Biochemist: The target is a thioesterase domain-containing protein from Alphaproteobacteria.

Target sequence: MSSSDVPEGFVAQNLIDPFEKLVGPIFERDEDGQRVTAFRVDERHLGADGTHIHEGQMMAFADASLGCTAYWDNDHTPCVTLSVQASFLAFPKLGDLVECRARFTRKTRSVLFVEAHFTVAGEPVMTASSLWKVLGAK

Starting antibody Fv, with heavy (HC) and light (LC) chains each numbered sequentially: VH: EVQLVESGGGLVQPGKSLKLSCEASGFTVNNYRMHWVRQAPGRGLESVAYISKGEDKSKYADAVKGRFTVSRDNAKNLLFLQMNILKSEDTAMYYCARDFRGLQYWGQGTMVTVSS VL: DIQMTQSPSSLPASLGDRVTINCQASQDIYNNLNWYQQKPGKAPKLLIYYLNKLKDGVPSRFSGSGSGRDSSFTISSLESEDIGSYYCQQNYLGFYTFGPGTKLEIK

The two are predicted to dock like this:
């Protein structure tokens, strides 16, 4: 199955960032108000063993996904990444659908705190926490 | 399964108040950004107000700032629009709508007529 | 606020015609553009979100395109059920704004 095939229940994000186009496609769906983002592991995403994901792809997906929450769920306010920290629990492999569910842990006027859990078929593969600078903060 | 039903519209004199309700079923109102959109007879759509999910923020069109208030009752799964100091320009069909990748679910509207 | 314009304001067309409606925002909205259809006496319905993505159940004769500030909505072959008004809407900044609408009529 091609990584560009849209998984059941998802739609493809309309990515404009050249880097995100390179590491995507990125998919999304609504789970009772929870944004779920996803990508499918293909050969472009693999590490040296040719089977398991490169950690850099997981970090890129984390930045894109937690950034969606920072933007859409903070009144569509532009923001930029200050930091992203991740803990790897397992390594997705070729063909896996990686899902991300993110939430705010804190919002301030100028800095947003977002954390997320990442799963493959419901099993944890990574957790992340992040800080975001609100642009144009008054 | 997802349904939105507005109520509380009617004929009202200028300067008076009216409170609109939107009853949601098939989803939890507090989990979504919710909007009020109005349409004057023969006119286009106009955003009136929204309330963010979790009730963090509310915003209003300039024409209604200071007069209208959007709120929720999470226990009853209701969205409200309190309309004070009504003017003839507020005459419109009022819709509530649920937002996720656009306003995908709309009620059928409740008509508000402001006339002496 | 981001102002939205639409052209034309009224569009008479024949069945089977290719119909195009244009929309322009007062600033770049980065594909955050939706299209709604409203039939007389009914609530609006979302047809297209994220510039060019069809909502589930929307016929493939509808499409969206554009970039930056400019977007277009196209019906490839007009059917009688497509009569109504069409509105673009930006959802880039938190307070959404609609275009003034285009009334699509059969000649």
């Amino acid at each position: 199955m091609s990584s560009s095939d849209v998984p059941e229940g998802f739609v493809a994000q309309n990515l404009i960032d050249p880097f995100e186009k390179l590491v995507g496609p990125i998919f999304e769906r609504d789970e009772d108000g929870q944004r779920v983002t996803a990508f499918r592991v293909d050969e472009r995403h693999l590490g040296a063993d040719g089977t398991h994901i490169h950690e850099g792809q997981m970090m890129a997906f984390a930045d894109a996904s937690l950034g969606c929450t920072a933007y859409w769920d903070n009144d569509h306010t532009p923001c930029v990444t200050l930091s992203v920290q991740a803990s790897f629990l397992a390594f997705p492999k070729l063909g896996d659908l990686v899902e991300c569910r993110a939430r705010f842990t804190r919002k301030t006027r100028s800095v947003l705190f977002v954390e997320a859990h990442f799963t493959v078929a419901g099993e944890p593969v990574m957790t992340a926490s992040s800080l975001w600078k609100v642009l144009g903060a008054k | 399964e997802v349904q939105l039903v507005e109520s509380g519209g009617g004929l009202v004199q200028p300067g008076k108040s009216l409170k609109l309700s939107c009853e949601a079923s098939g989803f939890t109102v507090n989990n979504y950004r919710m909007h009020w959109v109005r349409q004057a007879p023969g006119r286009g759509l106009e955003s009136v107000a929204y309330i963010s999910k979790g009730e963090d923020k509310s915003k209003y069109a300039d024409a209604v700032k200071g007069r209208f208030t959007v709120s929720r009752d999470n226990a009853k799964n209701l969205l409200f629009l309190q309309m004070n100091i009504l003017k003839s320009e507020d005459t419109a069909m009022y819709y509530c709508a649920r937002d996720f990748r656009g306003l995908q679910y709309w009620g059928q509207g409740t008509m508000v007529t402001v006339s002496s | 606020d981001i102002q939205m314009t639409q052209s034309p304001s009224s569009l008479p067309a024949s069945l089977g015609d290719r119909v195009t409606i244009n929309c322009q925002a007062s600033q770049d909205i980065y594909n955050n553009l939706n299209w709604y259809q409203q039939k007389p006496g009914k609530a609006p319905k979302l047809l297209i979100y994220y510039l060019n993505k069809l909502k589930d159940g929307v016929p493939s004769r509808f499409s969206g395109s554009g970039s930056g500030r400019d977007s277009s909505f196209t019906i490839s072959s007009l059917e009688s059920e497509d009569i109504g008004s069409y509105y673009c809407q930006q959802n880039y900044l938190g307070f959404y704004t609609f275009g003034p609408g285009t009334k699509l009529e059969i000649k």

Structural biologist: Every structure and outcome here reflects a computer prediction of the interface rather than a laboratory measurement.

Biochemist: The first candidate is HC Y32→R. This CDR-H1 tyrosine lies against target D30, D32 and G33, hydrogen bonding to D30 and the G33 backbone. What happens?

Structural biologist: Computed binding drops sharply, and the complex cannot be placed reliably. Arginine suits the acidic surroundings in charge, but probably cannot replace the ring's flat fit.

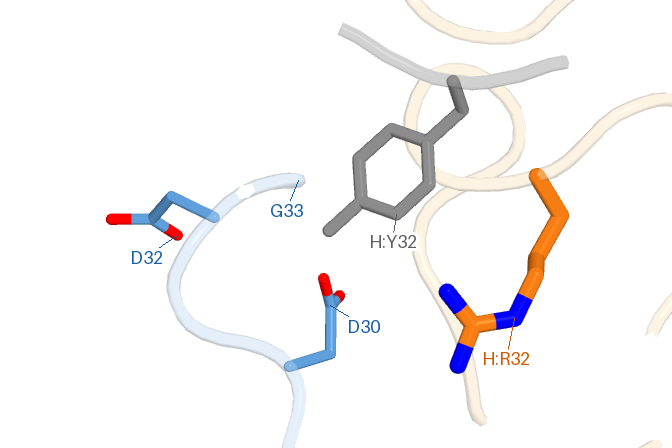
HC Y32→R beside target D30, D32 and G33, with the old side chain gray, the new one orange and target residues blue. Each close-up shows one of several predicted models, with close polar atoms joined by dashes; the text counts only contacts that most of the models share.

Biochemist: What about HC R98→Y + LC Y50→M? The arginine forms a salt bridge with target D30. The tyrosine touches target W72 and hydrogen bonds to E28 and, through its backbone, N14.

Structural biologist: The modelled interaction gets much weaker, with no dependable binding geometry. Losing either the charge pair or the hydroxyl-bearing ring could be responsible.

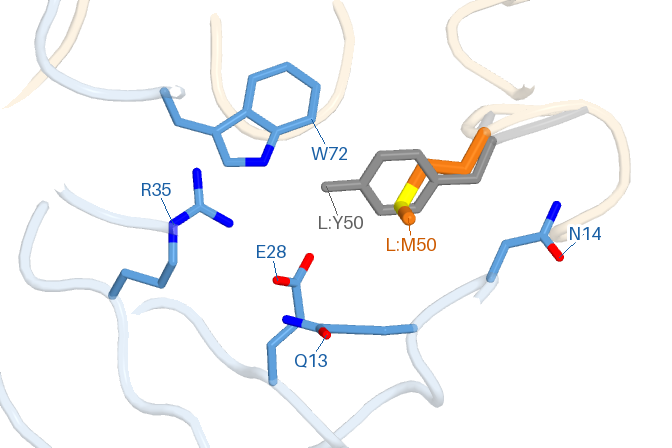
LC Y50→M, overlaid on the parent's pose, near target Q13, N14, E28, R35 and W72.

Biochemist: Next is HC Y32→D + LC Y30→Q, replacing the ring at target D30, D32 and G33 and another resting on target I16.

Structural biologist: That ranks far lower, and its placement is uncertain. Aspartate removes the ring and would likely repel the target's aspartates, though the LC change may contribute.

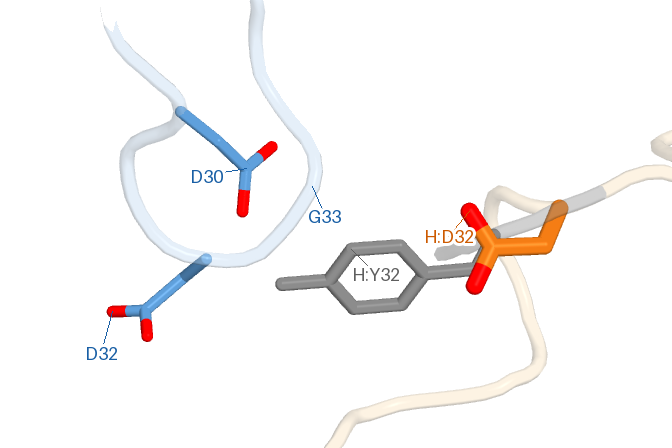
HC Y32→D with target D30, D32 and G33.

Biochemist: In CDR-L3, how does LC Y92→L + L93→Q fare? Y92 leans on target Y71 and makes a backbone hydrogen bond to it, while L93 only grazes target H76.

Structural biologist: It brings a predicted gain and becomes the parent. LC L92 keeps the backbone bond without the ring contact, and Q93 still just brushes target H76. The ring seems unnecessary, but the contacts don't explain the improvement.

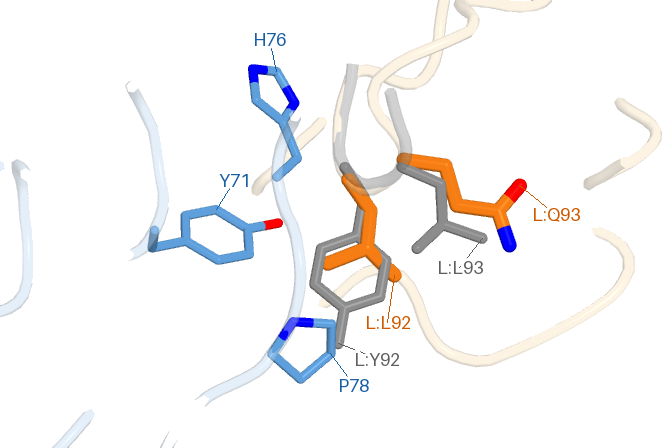
LC Y92→L + L93→Q near target Y71, H76 and P78.

Biochemist: And HC T28→I + Y32→R? The threonine scarcely reaches target D32, and the tyrosine still covers D30, D32 and G33.

Structural biologist: The predicted loss is large, and no trustworthy arrangement emerges. HC Y32→R did much the same alone, so it is the likely cause.

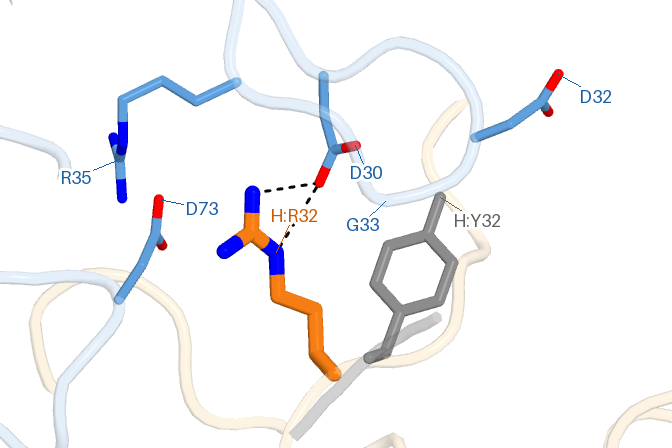
HC Y32→R among target D30, D32, G33, R35 and D73.

Biochemist: Now HC S52→W + LC L92→N. The CDR-H2 serine lightly touches target D75, and the leucine has that backbone bond to target Y71.

Structural biologist: This is expected to reduce affinity greatly. The tryptophan sits against target D75, but HC R33 loses its salt bridge there and HC Y50 its packing. LC N92 gives up the Y71 bond and only skims target D75 and H76. Crowding around D75 or a shifted CDR-L3 might explain it.

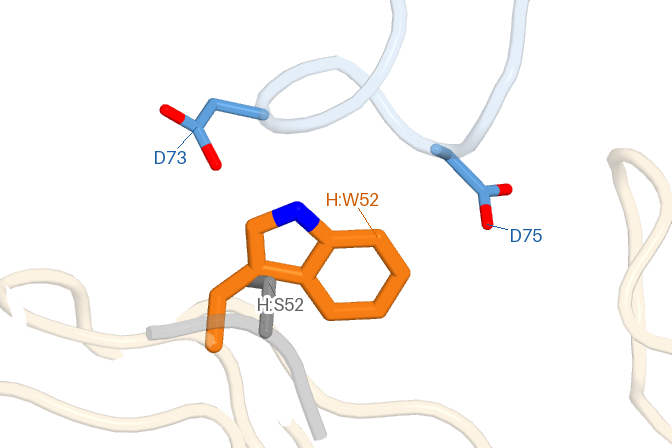
HC S52→W near target D73 and D75.

Biochemist: What of LC N31→R + L92→G? N31, in CDR-L1, touches and hydrogen bonds to target N14, while L92 holds target Y71 through its backbone.

Structural biologist: Computed binding goes far down. LC R31 trades target N14 for I16, and G92 loses the Y71 bond, hardly reaching D75. New hydrogen bonds from HC T28 and LC N32 don't compensate. Glycine may loosen the loop, but the two changes can't be separated.

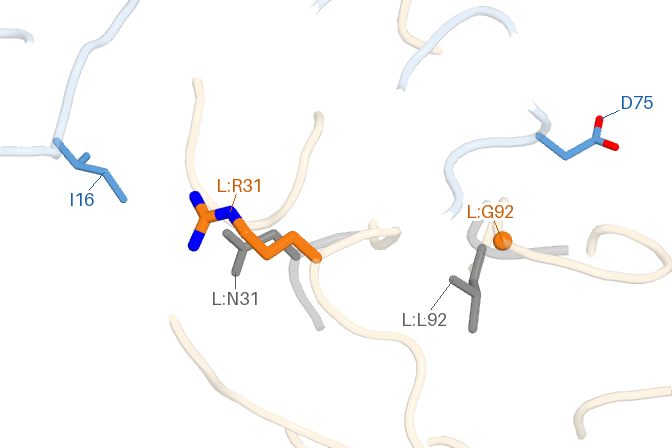
LC N31→R + L92→G near target I16 and D75, with the parent overlaid on the candidate's pose.

Biochemist: Then there is LC G94→A, at a CDR-L3 glycine in faint contact with target D75 and H76.

Structural biologist: The modelled interaction gets much stronger, making this the new parent. Alanine nestles against both residues, and its backbone hydrogen bonds to H76. HC R33 also gains packing with target D75 and a bond to the W72 backbone. The methyl group probably fills a small gap and steadies the loop.

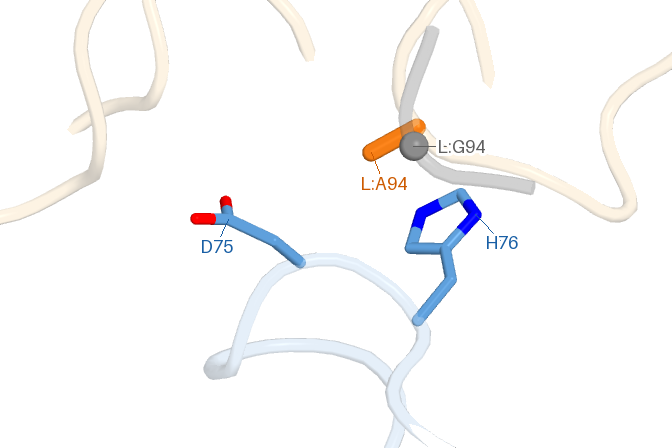
LC G94→A with target D75 and H76.

Biochemist: How about HC R33→Y? That CDR-H1 arginine lies along target D75 and H76, forms a salt bridge with D75, and hydrogen bonds to H76 and the W72 backbone.

Structural biologist: Computed binding holds about level, so the parent stays. Tyrosine contacts target D73 and D75 and hydrogen bonds to D75's side chain and backbone. A large neutral donor can apparently stand in for the charge.

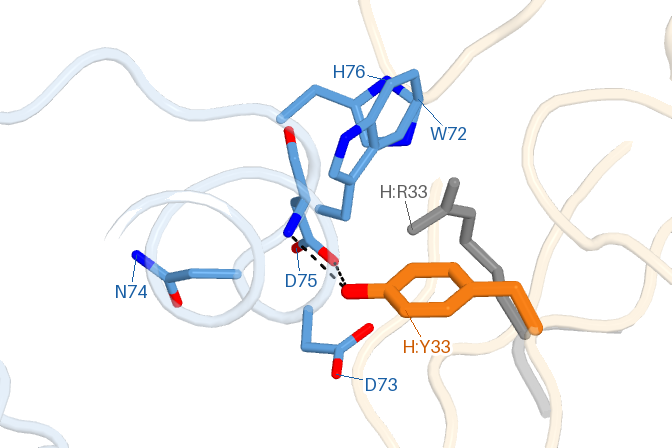
HC R33→Y beside target W72, D73, N74, D75 and H76.

Biochemist: Consider HC T28→N + Y32→R, again altering the marginal contact with target D32 and the ring over D30, D32 and G33.

Structural biologist: It ranks far lower. HC N28 finds no lasting partner. R32 touches the same target residues and forms a salt bridge with D30, but the G33 hydrogen bond goes, and neighboring HC N31 and R33 lose contacts. That suggests shape matters more than charge here.

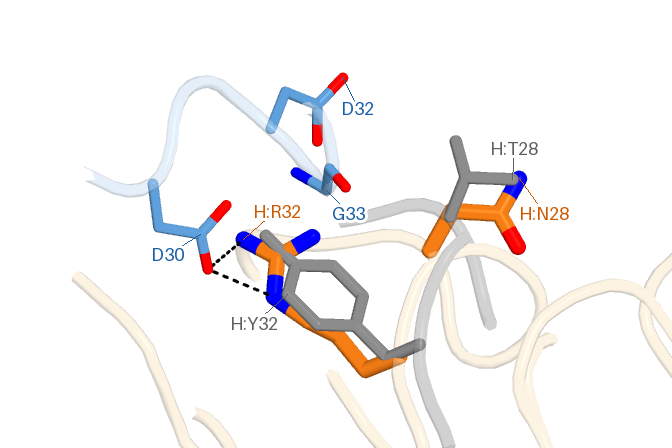
HC T28→N + Y32→R near target D30, D32 and G33.

Biochemist: What does LC K53→R do? This CDR-L2 lysine rests against target N14.

Structural biologist: Predicted affinity is essentially unchanged, and the change isn't kept. Arginine retains N14 and hydrogen bonds to the target backbone at A12 and Q13, while HC N31 loses a bond to target D32. Exposed hydrogen bonds may gain little over those with water.

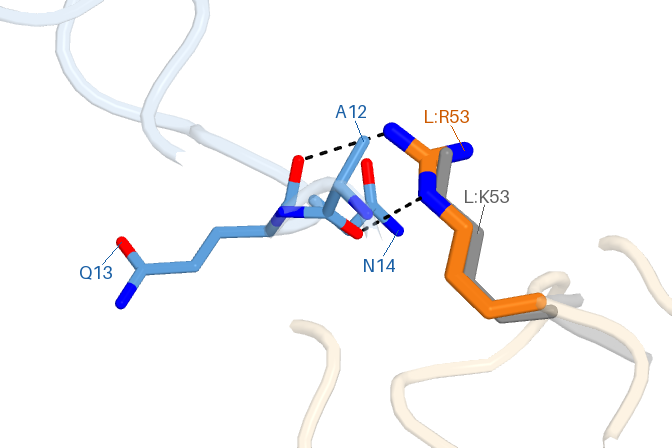
LC K53→R with target A12, Q13 and N14.

Biochemist: And LC N32→F, where the CDR-L1 asparagine only just meets target W72?

Structural biologist: It ranks about even, leaving the parent in place. Phenylalanine settles against target Y71 and W72, a chemically reasonable aromatic match, while the same HC N31 bond disappears. The extra contact brings no clear predicted benefit.

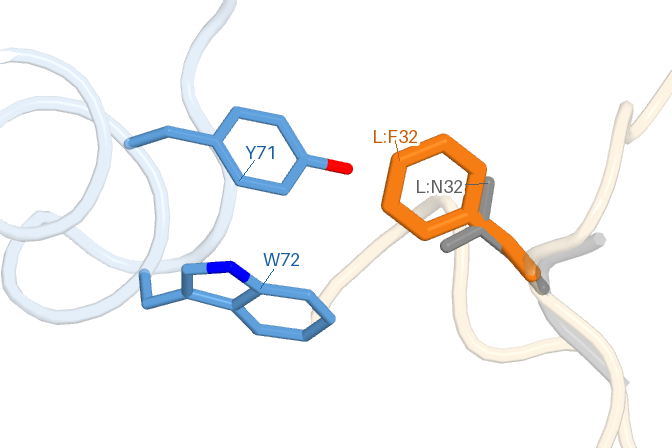
LC N32→F beside target Y71 and W72.

Biochemist: Take LC K53→R + Y96→A. The lysine touches target N14, and the CDR-L3 tyrosine lies against target H76.

Structural biologist: There is no real predicted gain or loss, so neither carries forward. LC R53 again bonds to the target's A12 and Q13 backbone, and A96 has no persistent contact. Since K53→R was neutral alone, the ring at 96 seems dispensable.

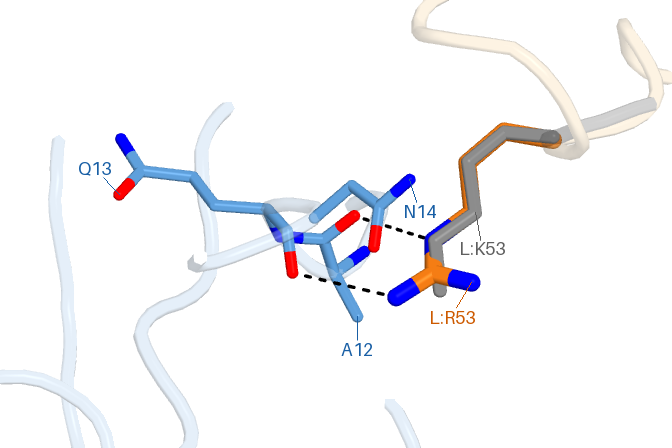
LC K53→R near target A12, Q13 and N14.

Biochemist: What about LC N91→S? Its backbone hydrogen bonds to target H76.

Structural biologist: The modelled interaction stays about as strong, and the parent stands. Serine keeps that bond, presumably because it needs no particular side chain. LC Y49 loses contact with target V11 and LC Y50 its hydrogen bond to E28, at no evident cost.

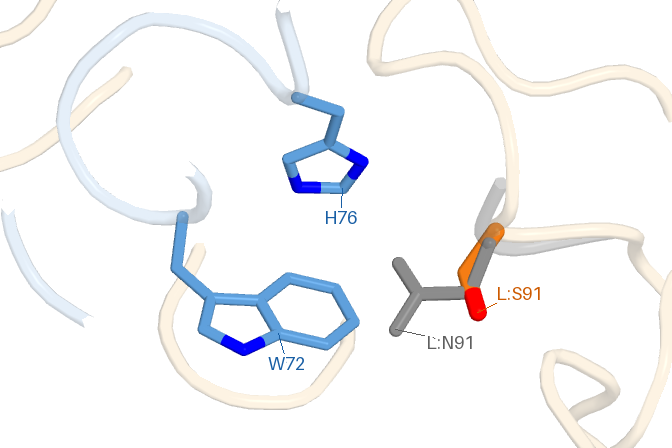
LC N91→S with target W72 and H76.

Biochemist: And HC R101→Y + LC L92→A? In this parent, the CDR-H3 arginine lies against target E28 in a salt bridge, and the leucine's backbone bonds to target Y71 and H76.

Structural biologist: Computed binding goes down, so the parent is retained. HC Y101 hydrogen bonds to target E28 and R35 and touches W72, but the salt bridge is gone. LC A92 keeps only the Y71 bond, and HC R33 and S52 lose contacts around target D75. Either change could account for it.

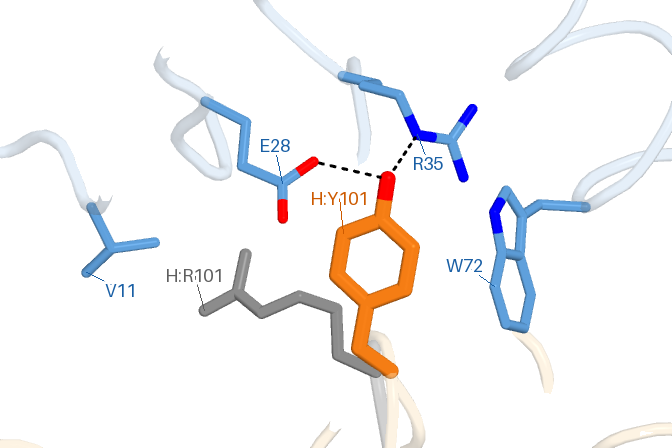
HC R101→Y among target V11, E28, R35 and W72.

Biochemist: Which design comes out best overall?

Structural biologist: The one with LC Y92→L + L93→Q + G94→A. It has a confidently modelled interface and is expected to enhance affinity greatly over the start.

Its sequence is: VH: EVQLVESGGGLVQPGKSLKLSCEASGFTVNNYRMHWVRQAPGRGLESVAYISKGEDKSKYADAVKGRFTVSRDNAKNLLFLQMNILKSEDTAMYYCARDFRGLQYWGQGTMVTVSS VL: DIQMTQSPSSLPASLGDRVTINCQASQDIYNNLNWYQQKPGKAPKLLIYYLNKLKDGVPSRFSGSGSGRDSSFTISSLESEDIGSYYCQQNLQAFYTFGPGTKLEIK

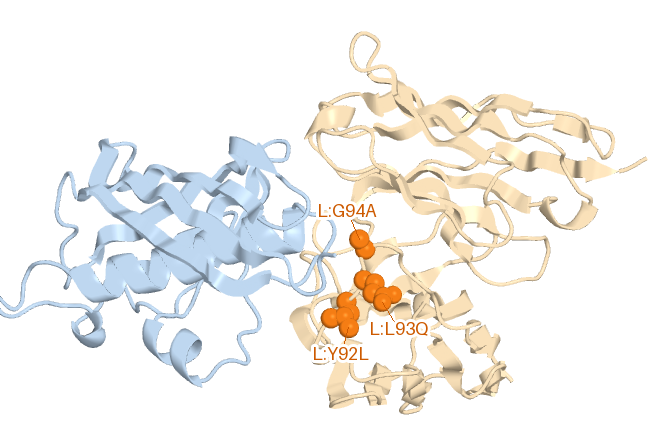
The final complex, with the target pale blue, the binder pale orange and side chains that differ from the start as orange spheres.

Biochemist: So what does this target want from a binder?

Structural biologist: The predictions favor tyrosine at HC 32 over target D30, D32 and G33. They also favor alanine over glycine at LC 94, against target D75 and H76, with the CDR-L3 backbone bonded to Y71 and H76. Leucine at LC 92 looks preferable, though it was never changed alone.

Positive side chains meet the acidic surface: HC R98 at target D30, R101 at E28, K53 at D73, and R33 and K57 at D75, although tyrosine also serves at HC 33. LC Y50 spans target N14, E28 and W72. LC 32, 53, 91 and 96 tolerate the changes tried.

The clearest thing to avoid is trading HC Y32 for a charged residue. On evidence from paired changes only, the predictions also disfavor bulk at HC 52, shrinking LC 92 or making it polar, and replacing HC R98, HC R101, LC N31 or LC Y50.